Side-chain replacements in an antibody against NLRC5

The target, NLRC5 from Bombina bombina (possibly a single domain of it): MLPRLKHLRNLDLKLCGILDNIFKTLAHGFRSCQHLEEIILSWNSIGDEGACALATELNHMRKLRILDLEKNQITKQGAESVTQALISCLRIQVVRLWGNKISKDDEERLLEQEPRITF

The starting antibody Fv: VH: EVQLVESGGGLVQPGGSLRLSCAASGFDVFRKHIHWVRQAPGKGLEWVASIFDLLDQTYYADSVKGRFTISADTSKNTAYLQMNSLRAEDTAVYYCARAQKGRKGNTLALVYWGQGTLVTVSS VL: DIQMTQSPSSLSASVGDRVTITCRASQSIGYHLAWYQQKPGKAPKLLIYSADDLLSGVPSRFSGSRSGTDFTLTISSLQPEDFATYYCQQTKEYPWTFGQGTKVEIK

The predicted pose of the binder on its target:
Amino acid sequence: MLPRLKHLRNLDLKLCGILDNIFKTLAHGFRSCQHLEEIILSWNSIGDEGACALATELNHMRKLRILDLEKNQITKQGAESVTQALISCLRIQVVRLWGNKISKDDEERLLEQEPRITF
Amino acid sequence: EVQLVESGGGLVQPGGSLRLSCAASGFDVFRKHIHWVRQAPGKGLEWVASIFDLLDQTYYADSVKGRFTISADTSKNTAYLQMNSLRAEDTAVYYCARAQKGRKGNTLALVYWGQGTLVTVSS
Amino acid sequence: DIQMTQSPSSLSASVGDRVTITCRASQSIGYHLAWYQQKPGKAPKLLIYSADDLLSGVPSRFSGSRSGTDFTLTISSLQPEDFATYYCQQTKEYPWTFGQGTKVEIK
């Protein structure tokens, strides 16, 4: 990870044309960004592989409060991976998933499990 | 199967104290929005307090601020309502309820309810 | 605080009737409205959340609608088990507030 990203508190990558395979690689670097409080990734092309890669990194981002994944290409599988990871993430306040590829029934089930998610 | 069971109601004199318990099963109290709602005899519903313990969020109706404290004990999977300086107008059936979020814009509603516990404040 | 004005306070109706209960919010609450049914001696039961979403397991004769700050609960064909008191509730901001209730009685 670039040295200046270690000190970032806010990362806004909205509308950056991020493809899922590129985000999968980028997500691995987030574990080195211990000061991040907010990550905006809305309006990209992140899918389930990227979402799952991010999910494995969430526990390392100890100050993260806000994660915005709105308007990506995440389906049931990626959303479930993120939701499962939130169990151990006690500082996250909200994860935004509106505008992805998740059915109404799956959205309702995930909201019942994890109230910090929004659709 | 989600269940909420209230206990701790009873008869108490004005100025007294009482602690209500809301024992939960089928979910973690720590991770859900828990509310107290009361209903005086023959009257409508009144929201009293809420807790989302995971994020340290508590809220109170103006009529009970400073007198009532909502809390949770993760080890017992139980929420509490500590009621101090009780008044006659606090006489009600007290319900514990769990909120659930709907898909539209962070909307919340009280989906699961206990059967209630009666608190009577009388000389 | 947001006040919820519910009308009527009571109504009498026959089995098979269409019943309409209204709630008006004192300010905009978007879709942050729920409808509850309560029978004597029982806890309230959620019927409608998000103004117009029917809770799973609630009969389809119940429906909700919104027009601005006016909200409506409709029972399309009243059944014997629907005689109860109905409450609306806003959940937009704390303190959460209920309407005063509407008692639906047998004519």

Numbering is sequential along each chain, and residues labelled heavy-chain or light-chain belong to the antibody. All structures and outcomes here come from computation, not measurement.

The site lies near the end of the target sequence. A helix presents Lys104, Glu107, Glu108, Leu111, Glu112 and Gln113, and a loop follows from Pro115 to Phe119, with Ile87, Leu90 and Gln93 alongside. Heavy-chain loops make most of the starting contacts. Each mutant is compared with the parent, meaning the best design so far.

Q: Is heavy-chain Arg103 to Asn predicted to gain or lose affinity?

A: It loses a great deal of predicted affinity, and the parent stays. In CDR-H3, the arginine lies against target Lys104, despite their like charges, and forms a salt bridge with target Glu108. The short, neutral asparagine cannot form that bridge, but the mutant has no reliable pose to confirm the cause.

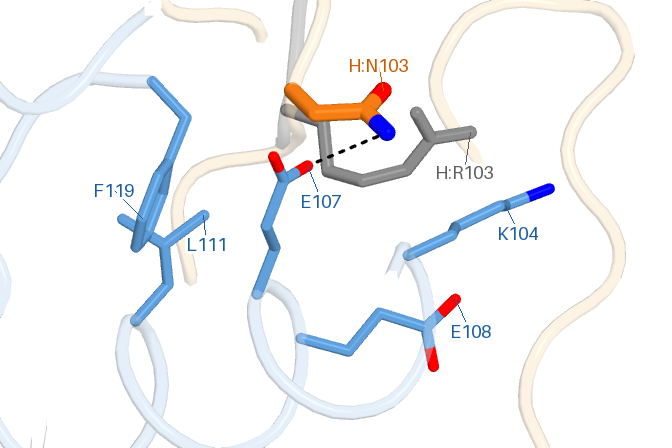
Heavy-chain Arg103 to Asn near target Lys104, Glu107 and Glu108, with the old side chain gray, the new one orange and target residues blue. These views use one predicted model apiece and draw its polar contacts as dashes; the text goes by what most predictions agree on, which may be fewer bonds.

Q: Does heavy-chain Leu54 to Ile strengthen binding?

A: No, predicted binding stays about the same, so the parent is kept. In CDR-H2, leucine rests against target Leu90 and Arg116. Isoleucine, equally hydrophobic but branched nearer the backbone, touches only Arg116. The Leu90 contact seems dispensable.

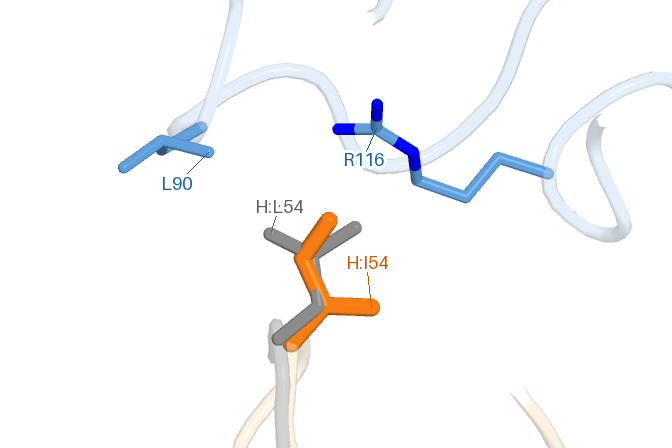
Heavy-chain Leu54 to Ile beside target Leu90 and Arg116.

Q: Does heavy-chain Gln100 to Lys leave binding intact?

A: Yes, it is predicted to improve it, and this mutant becomes the parent. The CDR-H3 glutamine lies against target Glu112, whereas lysine forms a salt bridge with target Glu108. The backbone of heavy-chain Arg103 also gains a hydrogen bond to Glu108. A positive charge here plausibly suits the acidic face of the helix.

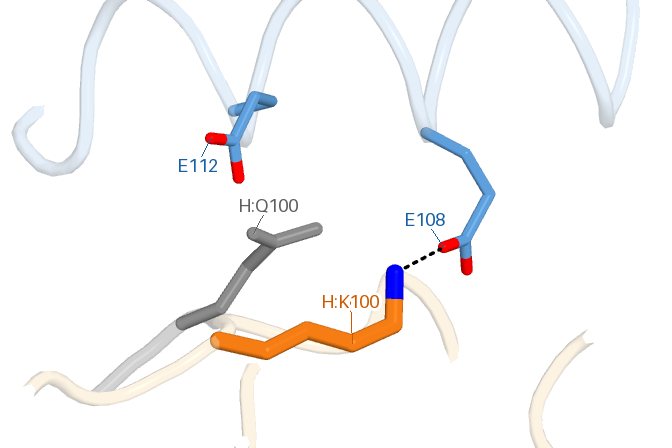
Heavy-chain Gln100 to Lys with target Glu108 and Glu112.

Q: Given heavy-chain Arg98 to Tyr together with light-chain Tyr49 to Gln, would the antibody be worse at binding the target, or better?

A: Far worse, by prediction, and neither is kept. In the parent, the CDR-H3 arginine pairs with target Glu112, and the framework tyrosine hydrogen-bonds to target Glu108. The mutant's pose is uncertain, and this result cannot divide the blame between the replacements.

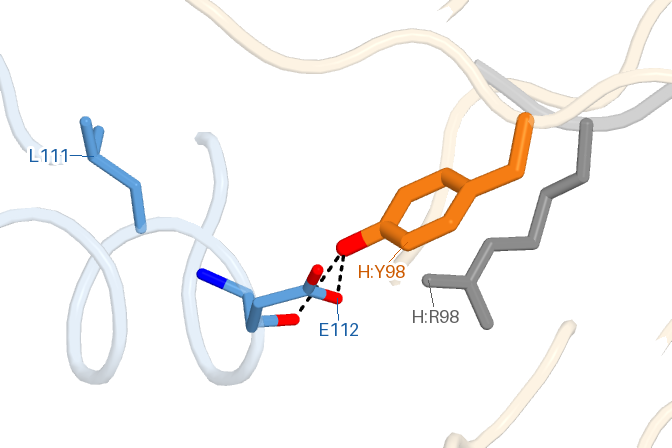
Heavy-chain Arg98 to Tyr near target Leu111 and Glu112.

Q: Does light-chain Tyr49 to Asn reduce the hold on the target?

A: Yes, the modelled hold is greatly reduced, and the parent stands. Tyrosine hydrogen-bonds to target Glu108, but asparagine, probably too short to reach, makes no lasting contact. The heavy-chain Lys100 bridge to Glu108 also goes, as do the contacts of heavy-chain His33 with target Pro115 and heavy-chain Leu54 with target Leu90. The tyrosine may help seat the whole interface.

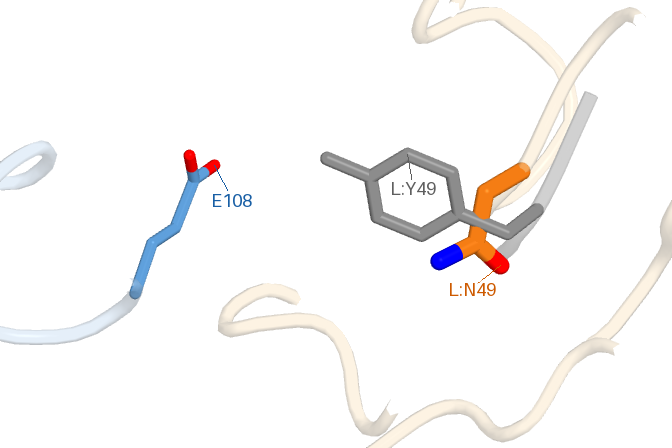
Light-chain Tyr49 to Asn with target Glu108.

Q: With heavy-chain Arg98 to Tyr alone, is the binder stronger or weaker?

A: Much weaker in the prediction, so it is dropped. Tyrosine touches target Glu112 and hydrogen-bonds to it, but the salt bridge is gone. Heavy-chain Lys32, His33 and Arg103 also lose contacts with target Gln113, Pro115 and Glu108, respectively. A neutral ring appears to be a poor substitute for a charged partner to Glu112.

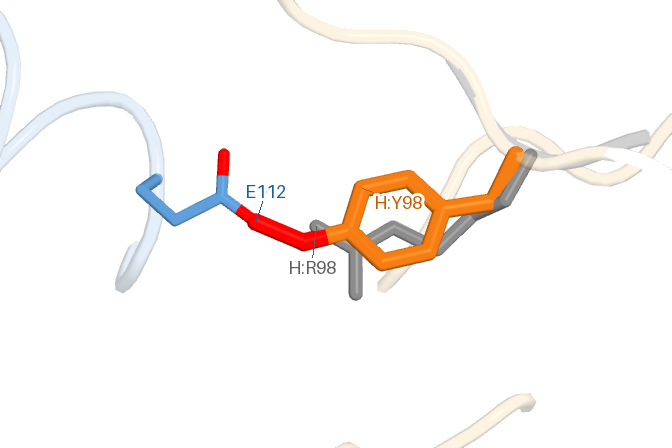
Heavy-chain Arg98 to Tyr with target Glu112.

Q: Does heavy-chain Arg98 to Leu with heavy-chain Asn106 to Gln gain or lose affinity?

A: Predicted affinity falls sharply, and the parent remains. Leucine has no charge to replace the bridge to target Glu112. Glutamine lengthens a CDR-H3 side chain that rests on target Thr118 and hydrogen-bonds to the backbone of target Phe119. No dependable pose emerges. The lost charge may be enough to explain this, so the glutamine's own effect is unknown.

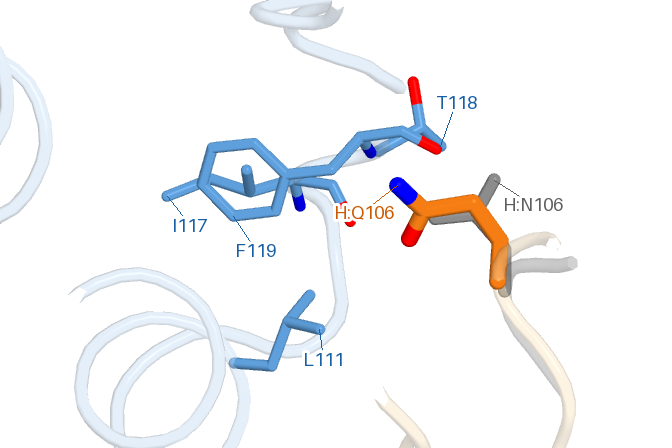
Heavy-chain Asn106 to Gln, laid onto the parent's pose, near target Thr118 and Phe119.

Q: Does heavy-chain Arg103 to Lys strengthen binding?

A: No, computed binding gets far weaker, and it is not kept. In this parent, the arginine lies along target Lys104, Glu107 and Glu108, forming a salt bridge with Glu107 and a backbone hydrogen bond to Glu108. Lysine bridges to target Asp105 instead and still touches Glu108, but without the backbone bond. Heavy-chain His33 also leaves target Pro115. Keeping the charge is apparently not enough.

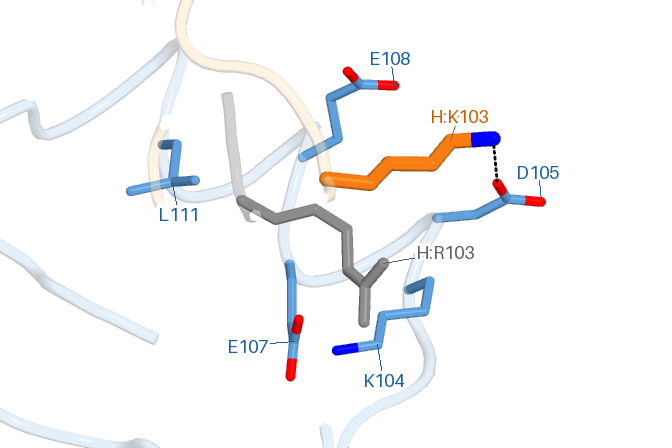
Heavy-chain Arg103 to Lys among target Lys104, Asp105, Glu107 and Glu108.

Q: Does heavy-chain Phe52 to Arg with heavy-chain Lys101 to Ile leave binding intact?

A: No, predicted binding is badly impaired, and the parent is unchanged. The CDR-H2 phenylalanine sits against target Arg116, which could repel an arginine. The CDR-H3 lysine lies on target Leu111 and Pro115 and hydrogen-bonds to the backbone of Pro115 and Ile117, which an isoleucine side chain cannot do. The mutant cannot be placed with confidence, and either replacement could be responsible.

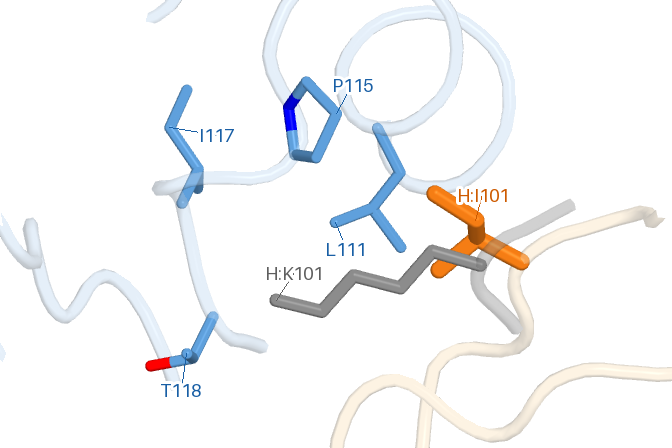
Heavy-chain Lys101 to Ile near target Leu111, Pro115 and Ile117.

Q: Would a mutant combining heavy-chain Lys32 to Gln and heavy-chain Leu54 to Ile be a worse binder than the parent, or a better one?

A: A better one, as modelled, and both replacements pass into the new parent. In CDR-H1, lysine hydrogen-bonds to the backbone of target Glu112 and Gln113. Glutamine keeps the Glu112 bond and settles against target Pro115, so a neutral donor seems sufficient. Isoleucine again gives up target Leu90 and keeps Arg116. The gain belongs to the pair.

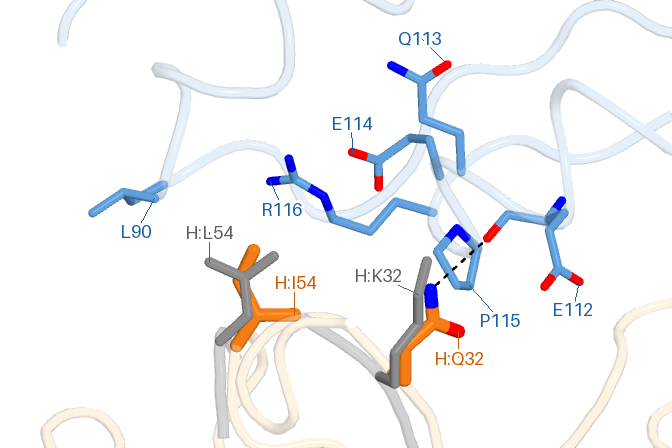
Heavy-chain Lys32 to Gln and Leu54 to Ile with target Leu90, Glu112, Gln113, Pro115 and Arg116.

Q: Does reverting heavy-chain Ile54 to Leu reduce the hold?

A: Yes, the predicted hold is reduced, so isoleucine stays. Leucine regains target Leu90 and keeps Arg116, so the contacts do not explain the loss. Isoleucine, which made little difference earlier, helps in a parent carrying heavy-chain Lys100 and Gln32.

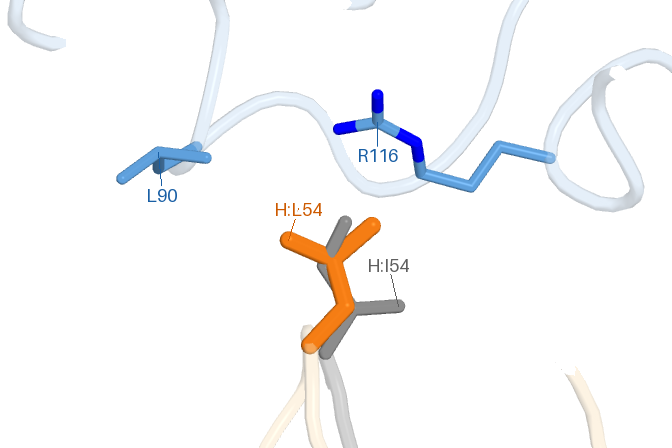
Heavy-chain Ile54 to Leu beside target Leu90 and Arg116.

Q: With heavy-chain His33 to Tyr, is the binder stronger or weaker?

A: Neither; the prediction is comparable, and histidine is retained. Both rings rest on target Pro115 from CDR-H1, which suggests that either flat face suits the proline.

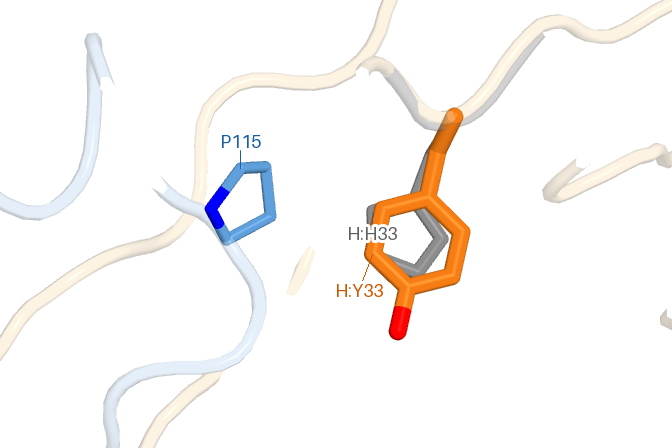
Heavy-chain His33 to Tyr against target Pro115.

Q: In the current parent, does heavy-chain Arg103 to Asn gain or lose affinity?

A: It loses predicted affinity, and the parent stays. Asparagine still touches target Glu107 and Glu108, but trades the Glu107 salt bridge for a hydrogen bond. It also loses the contact with target Lys104 and the backbone bond to Glu108. The drop is milder than in the starting design, perhaps because other contacts now support the pose.

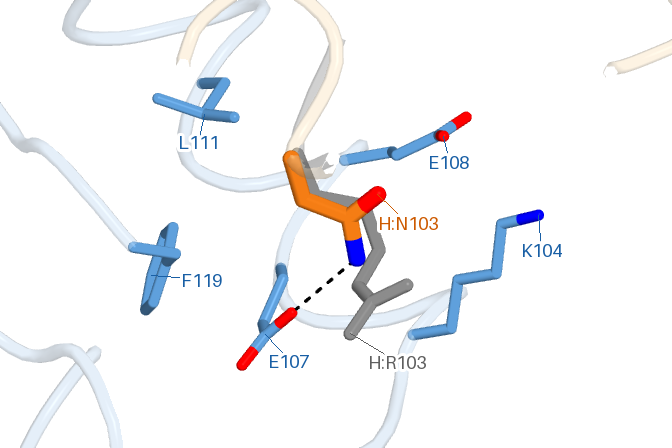
Heavy-chain Arg103 to Asn among target Lys104, Glu107 and Glu108.

Q: Does heavy-chain Ile54 to Gly with light-chain Tyr49 to Phe strengthen binding?

A: No, binding is predicted to be far weaker, and neither is kept. Glycine removes the side chain lying against target Arg116, while phenylalanine lacks the hydroxyl that bonds to target Glu108. No trustworthy pose results, and the two effects cannot be separated.

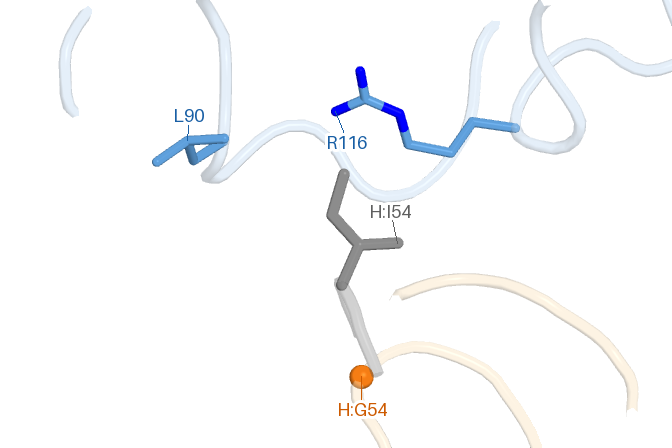
Heavy-chain Ile54 to Gly near target Leu90 and Arg116.

Q: Does heavy-chain Arg103 to Ser leave binding intact?

A: Yes, predicted binding improves, and this mutant becomes the parent. Serine gives up the contact with target Lys104 and replaces the salt bridge to target Glu107 with a hydrogen bond. Unlike asparagine and lysine, it preserves the backbone bond to target Glu108, and it also touches target Phe119. Its small size may let the loop sit snugly, which seems to matter more here than charge.

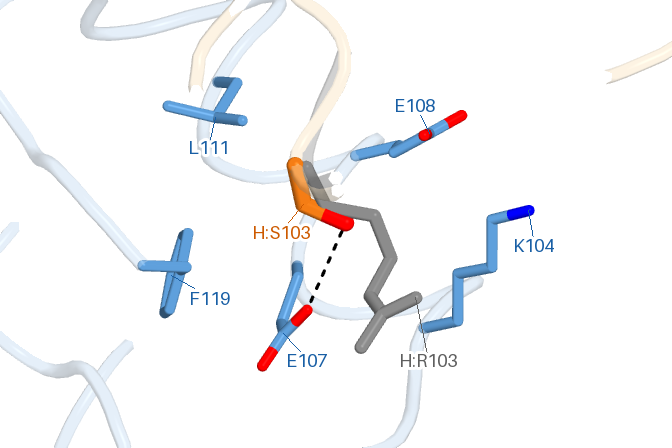
Heavy-chain Arg103 to Ser with target Glu107, Glu108 and Phe119.

The best design overall carries heavy-chain Lys32 to Gln, Leu54 to Ile, Gln100 to Lys and Arg103 to Ser. It is predicted to bind far better than the start, with a confidently modelled interface.

Its sequence: VH: EVQLVESGGGLVQPGGSLRLSCAASGFDVFRQHIHWVRQAPGKGLEWVASIFDILDQTYYADSVKGRFTISADTSKNTAYLQMNSLRAEDTAVYYCARAKKGSKGNTLALVYWGQGTLVTVSS VL: DIQMTQSPSSLSASVGDRVTITCRASQSIGYHLAWYQQKPGKAPKLLIYSADDLLSGVPSRFSGSRSGTDFTLTISSLQPEDFATYYCQQTKEYPWTFGQGTKVEIK

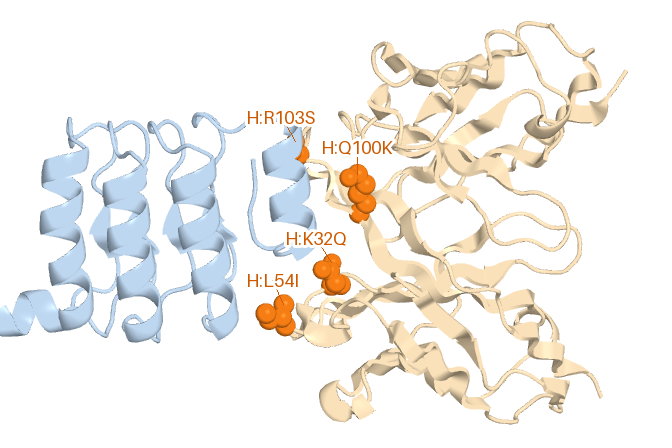
The final complex, with the target pale blue, the antibody pale orange and the side chains that differ from the start as orange spheres.

On the target's acidic helix, the predictions favor positive charges at heavy-chain positions 98 and 100, with arginine facing Glu112 and lysine facing Glu108. They also favor light-chain Tyr49 as a long-reaching hydrogen-bond donor to Glu108. At heavy-chain position 103 they prefer a small serine that bonds to Glu107 and keeps the backbone bond to Glu108.

Around target Pro115 and Arg116, they favor heavy-chain Gln32 paired with hydrophobic Ile54, and accept histidine or tyrosine at heavy-chain position 33. Heavy-chain Phe52, Lys101 and Asn106 also meet this loop and are prudent to keep, though none is tested alone. The changes to avoid, by these predictions, are removing the charge at heavy-chain position 98, shortening light-chain Tyr49, and placing asparagine or lysine at heavy-chain position 103.